# Single replacements in a minibinder against an NlpC/P60 domain-containing protein

The target was an NlpC/P60 domain-containing protein.

Target sequence: MRKITYLLLLLLTISACKSTKSTSSSSKKSPKTTTVSKINKTDAPESASIKNIIKTAEKYNGVRYKYGGTSKSGMDCSGLITTAYNSENIALPRTTGGLATTGDWVDVKEVQKGDLLFFATKKNSRHINHVGMVTESRPGYVEFIHASTSKGVMTSELSEKYWYFAFVQARRIL

Starting minibinder: DFWAFMFEFFQNLDDDQIKNLSDADFARAFEDFVNSNPEVRRLSDRGKRRLYRYIRREYRDFRRFFYGDDDDQ

Backbone model:
């Protein structure tokens, strides 16, 4: 039930139930193979909304962590996400737990700008308690913005061992 | 809980170490982990082997994702 095993279980469940067939509907995108074979870039369609959502989140870079915060005087992890998406009139649950069940599950290898990454950061618990938003994605590279409890709003890379092994699941809102 | 042990194991490695551990270095790191963690040390030999295989699979998946070849990008 690790995140990779957990990811595999989720992938199998979702693939078996949704994406394997007629669900080519996992929107306009190709199969998970990312056919997105473009070099150096995510092939995910980039919408003006995703650009603005990311730009909004990036305005808070450096803001200190504050439980319940949604402003430059302090920001928490889910507050950053909801504030960013609200700039495009997309209302999301205010809590990390609510966000973790919103949108569609995404294979971590297929994440795109704007996707949400969920983490379990307490040692003896797989409980999701942290969330970030992908700001850049290409083969072998995933960058996300989040409100870190120790360092405030910052970007981190999923290839860092702390974040990779704390990762639980990814979700796509748009 | 194997996930908690796995998480702790990887947190104890350097960023440079985790990028490219030989099989021997991996086994040595696991022995050190067993010796430093009382709960892991109390596992049966079979339990330790299962934990080792679990952590090694997680490492392989990590390596493949970030350092494995993608068909010629």
């Amino acid at each position: 039930m690790r995140k990779i095993t957990y990811l595999l279980l989720l992938l199998l469940t979702i693939s078996a139930c949704k994406s394997t067939k007629s669900t080519s509907s996992s929107s306009k995108k190709s199969p998970k193979t990312t056919t997105v074979s473009k070099i150096n870039k995510t092939d995910a369609p980039e919408s003006a909304s995703i650009k603005n959502i990311i730009k909004t989140a990036e305005k808070y870079n450096g803001v200190r962590y504050k439980y319940g915060g949604t402003s430059k005087s302090g920001m928490d992890c889910s507050g950053l996400i909801t504030t960013a998406y609200n700039s495009e009139n997309i209302a999301l649950p205010r809590t990390t737990g609510g966000l973790a069940t919103t949108g569609d599950w995404v294979d971590v290898k297929e994440v795109q700008k704007g996707d949400l990454l969920f983490f379990a950061t307490k040692k003896n618990s797989r409980h999701i308690n942290h969330v970030g938003m992908v700001t850049e994605s290409r083969p072998g590279y995933v960058e996300f913005i989040h409100a870190s409890t120790s360092k405030g709003v910052m970007t981190s890379e999923l290839s860092e061992k702390y974040w990779y092994f704390a990762f639980v699941q990814a979700r796509r809102i748009l | 809980d194997f996930w908690a042990f796995m998480f702790e194991f990887f947190q104890n490695l350097d960023d440079d170490q985790i990028k490219n551990l030989s099989d021997a270095d991996f086994a040595r790191a696991f022995e050190d982990f067993v010796n430093s963690n009382p709960e892991v040390r109390r596992l049966s030999d079979r339990g330790k082997r299962r934990l080792y295989r679990y952590i090694r699979r997680e490492y392989r998946d990590f390596r493949r994702f970030f350092y494995g070849d993608d068909d010629d990008q």

All structures and binding outcomes described here were computed predictions, not assay measurements.

## 1. W3F

W3F, in the binder's first helix, was expected to give a much weaker binder than the starting design. The tryptophan had rested against target residues A120, S125 and R126, whereas the variant could not be placed on the target with confidence. Phenylalanine, although aromatic, apparently could not reproduce the fit of the larger indole ring.

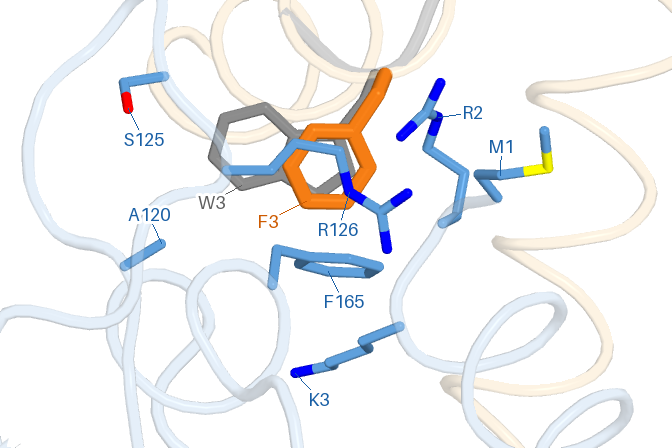
W3F laid onto the earlier pose near target A120, S125 and R126, with the old side chain gray, the new one orange and target residues blue. In every panel, a dashed line is a polar contact in that particular model; the discussion ignores those that don't recur across predictions.

## 2. F62M

A far weaker binder was also predicted for F62M, in helix 5. Binder F62 had lain against Y164 and F165, aromatic residues on a target helix, and with methionine no reliable pose emerged. A flexible hydrophobic chain was probably a poor substitute for a flat ring.

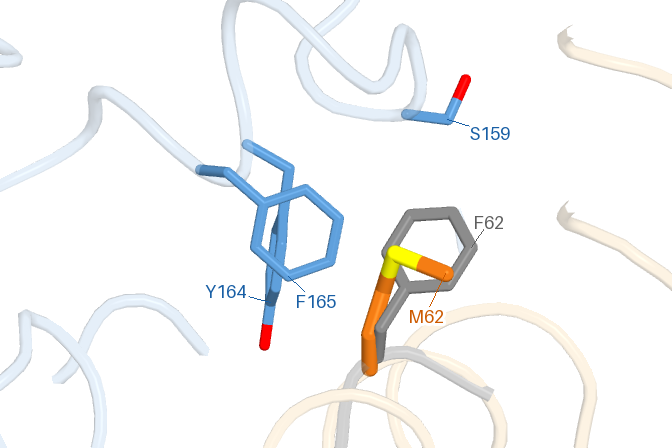
F62M laid onto the earlier pose, beside target S159, Y164 and F165.

## 3. E58R

The E58R variant was expected to be a stronger binder and became the parent sequence. In helix 5, the glutamate had contacted target I4. The pose shifted with arginine, which only grazed target Y164, F165 and F167. Such light contact did not explain the gain, although the charge reversal may have favored the new placement.

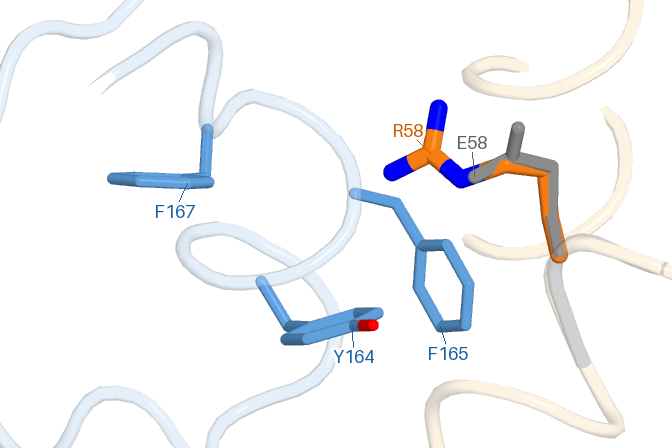
E58R with the old binder laid onto the new pose, near target Y164, F165 and F167.

## 4. F62L

With F62L, the design was expected to bind much more weakly than the parent sequence. Binder F62 had been contacting target S159, Y164 and F165. Leucine kept the aromatic neighbors and formed a backbone hydrogen bond to Y164, but lost S159. As with methionine, hydrophobicity alone seemed insufficient.

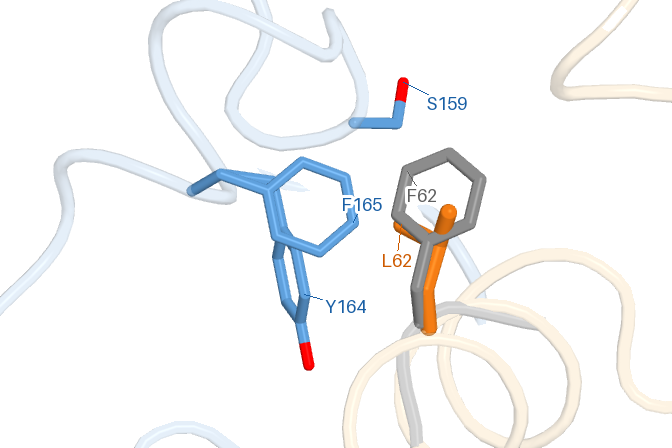
F62L with the old binder laid onto the new pose, beside target S159, Y164 and F165.

## 5. P38Y

P38Y left predicted binding essentially unchanged and was not carried forward. Neither proline nor tyrosine at this helix 4 position made lasting contact with the target, which probably explained the indifference.

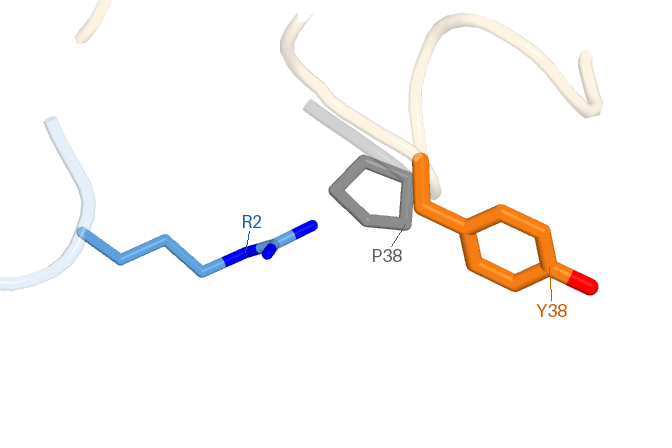
P38Y in close-up, with target R2.

## 6. F65S

The replacement F65S, in helix 5, was expected to make a far weaker binder. The phenylalanine had covered target V108, K109 and V142, while serine merely brushed V108, K109, G140 and Y164. The pose moved, and binder I18 lost contact with target K161. New backbone hydrogen bonds from binder D61 and F62 to target Y164 evidently did not compensate for uncovering the valines.

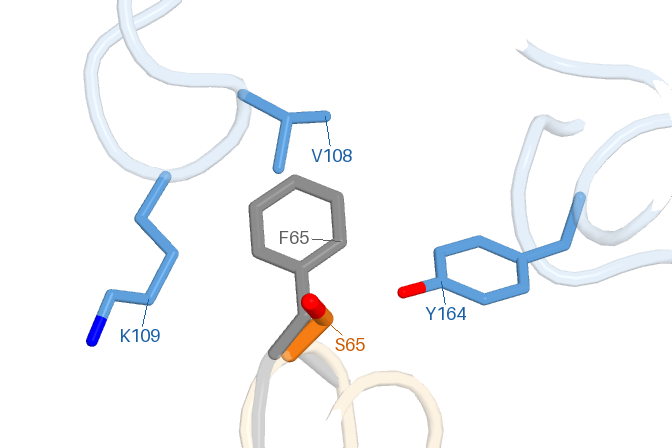
F65S with the old binder laid onto the new pose, near target V108, K109 and Y164.

## 7. A4E

A4E was expected to bind about as well as the parent sequence, which was retained. Alanine and glutamate at this helix 1 position both leaned on target N124. That polar loop residue seemed to accommodate the charge without offering a new interaction.

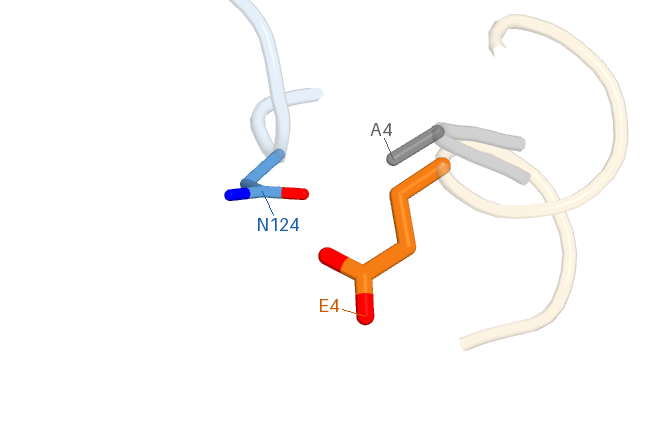
A4E beside target N124.

## 8. W3D

For W3D, the expectation was a weaker binder. Tryptophan in the parent sequence had contacted target A120, R126 and A166. In a shifted pose, aspartate kept only R126, with which it formed a salt bridge. This pairing may explain why the setback was milder than with phenylalanine, but it did not appear to replace the indole's broad contact.

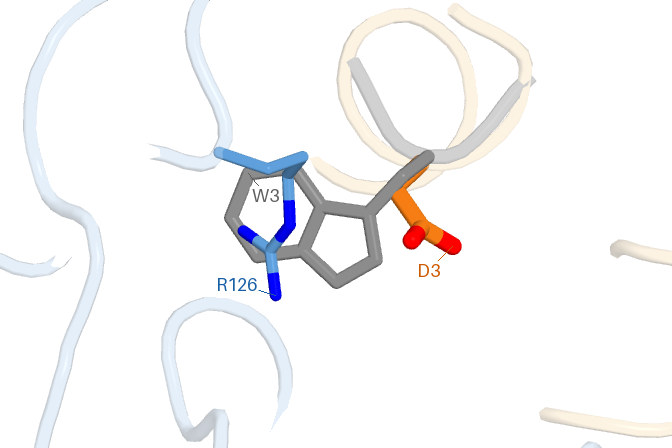
W3D with the old binder laid onto the new pose, beside target R126.

## 9. F62Q

F62Q was expected to be a much weaker binder. The ring's contacts with target S159, Y164 and F165 gave way to a complex with no dependable pose. A polar amide thus joined methionine and leucine as a poor replacement, suggesting that the site favored an aromatic ring.

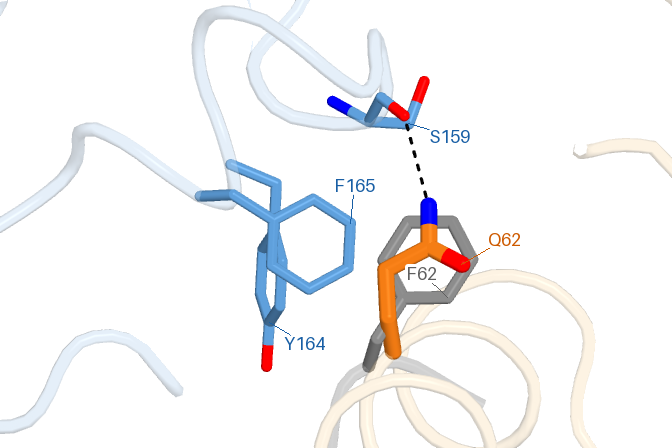
F62Q near target S159, Y164 and F165.

## 10. D15Q

A stronger binder was predicted for D15Q, in helix 2, and it became the new parent sequence, with R58 retained. The aspartate had formed a salt bridge with target K161. Glutamine instead hydrogen-bonded to the backbone of target S159 and K161 and lay against E160 and K161, while binder I18 lost contact with target F165. The longer, neutral side chain could donate hydrogen bonds and probably sat more comfortably beside the acidic E160.

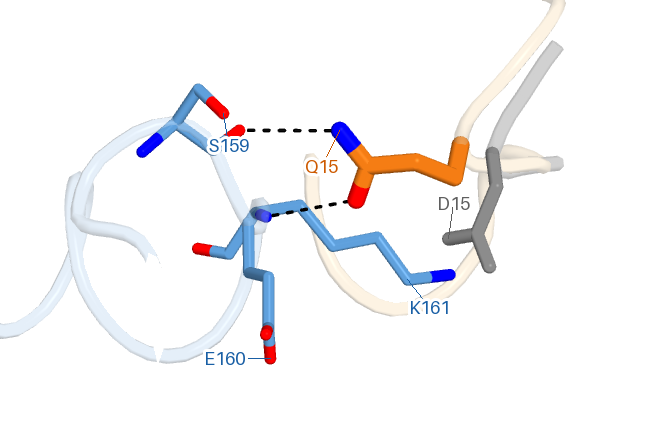
D15Q beside target S159, E160 and K161.

## 11. F66Q

The design carrying F66Q was expected to be a far weaker binder. This helix 5 phenylalanine had nestled among target G140, L158, S159 and Y164, but glutamine only skimmed G140 and S159. As the pose shifted, binder F62 lost target S159 and binder F65 lost target K109. The ring therefore seemed both to cover nonpolar surface and to position its neighbors.

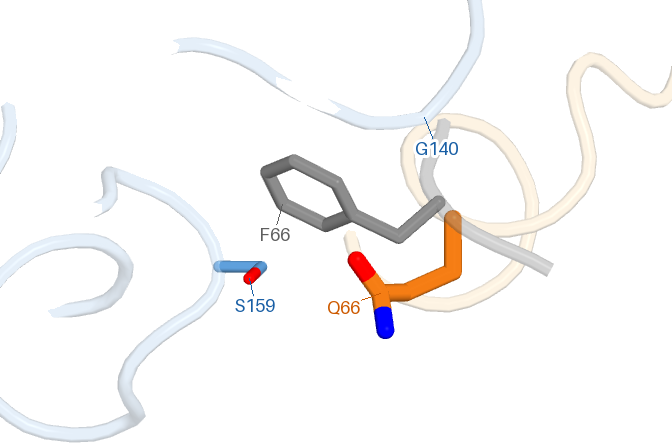
F66Q with the old binder laid onto the new pose, near target G140 and S159.

## 12. M6V

Predicted binding hardly changed with M6V, so methionine was kept. Both side chains reached target F165 from helix 1, suggesting that a smaller hydrophobic group was enough for this contact.

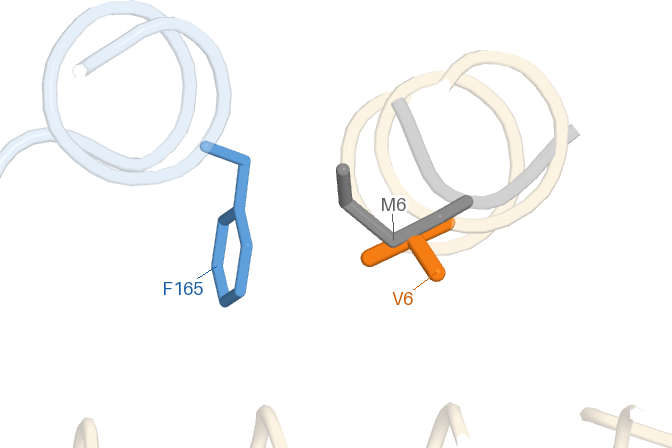
M6V beside target F165.

## 13. L13F

L13F, in the loop between the binder's first two helices, was expected to yield a weaker binder. The backbone hydrogen bond from this position to target K161 persisted, and binder I18 regained target F165. However, binder Q11 lost its hydrogen bonds to target K161 and its contact with Y162. The bulkier ring may have disturbed the adjoining end of helix 1.

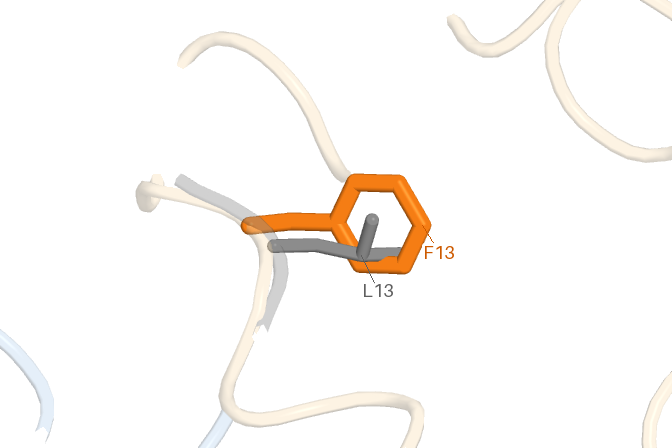
L13F with the old binder laid onto the new pose, and no target residue close enough to be drawn.

## 14. I18W

I18W, in helix 2, was expected to be a much weaker binder. Isoleucine had contacted target K161, and tryptophan added F165, while binder F10 gained a backbone hydrogen bond to K161. Yet binder Q11 lost its bond to the K161 backbone, and binder Q15 lost both its bond to the S159 backbone and its contact with E160. The indole probably crowded this polar network.

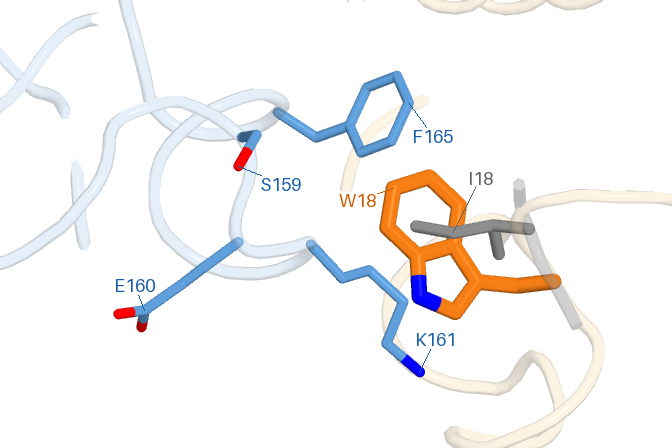
I18W near target S159, E160, K161 and F165.

## 15. F62Y

The F62Y variant was expected to be neither a stronger nor a weaker binder, and the parent sequence stood. Tyrosine preserved the contacts with target S159, Y164 and F165 and added a hydrogen bond to the S159 backbone. The pose shifted, with binder I18 exchanging target K161 for F165. The extra bond brought no net gain, but this tolerance supported the inference that the ring itself mattered.

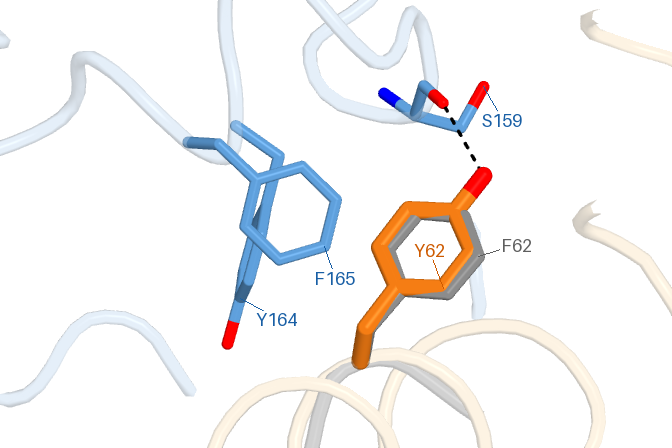
F62Y with the old binder laid onto the new pose, beside target S159, Y164 and F165.

## The resulting design and the target's preferences

The best design carried E58R+D15Q. It had a confidently modelled interface and was expected to be a far stronger binder than the starting design.

Final sequence: DFWAFMFEFFQNLDQDQIKNLSDADFARAFEDFVNSNPEVRRLSDRGKRRLYRYIRRRYRDFRRFFYGDDDDQ

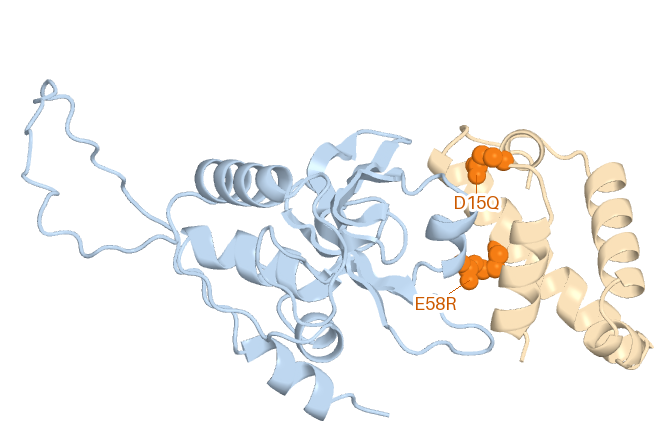
The whole final complex, with the target pale blue, the binder pale orange and the E58R+D15Q side chains as orange spheres.

The predictions favored an interface carried by aromatic side chains. Binder position 62 needed phenylalanine or tyrosine against target S159, Y164 and F165. Binder F65 covered the target's V108 and V142 patch, and F66 occupied the surface around L158 and Y164. Tryptophan was preferred at binder position 3, beside target R126. Binder F7 and F10 also contacted target F165, although neither was varied.

Around target S159 to K161, the predictions favored hydrogen bonds to the backbone, supplied by binder Q11 and Q15, with glutamine preferred to aspartate at position 15. Arginine was favored over glutamate at binder position 58, for reasons the contacts left unclear, while positions 4, 6 and 38 tolerated the replacements tried. The changes predicted to be worth avoiding were a non-aromatic residue at 62, a polar one at 65 or 66, the loss of tryptophan at 3, and added bulk at 13 or 18.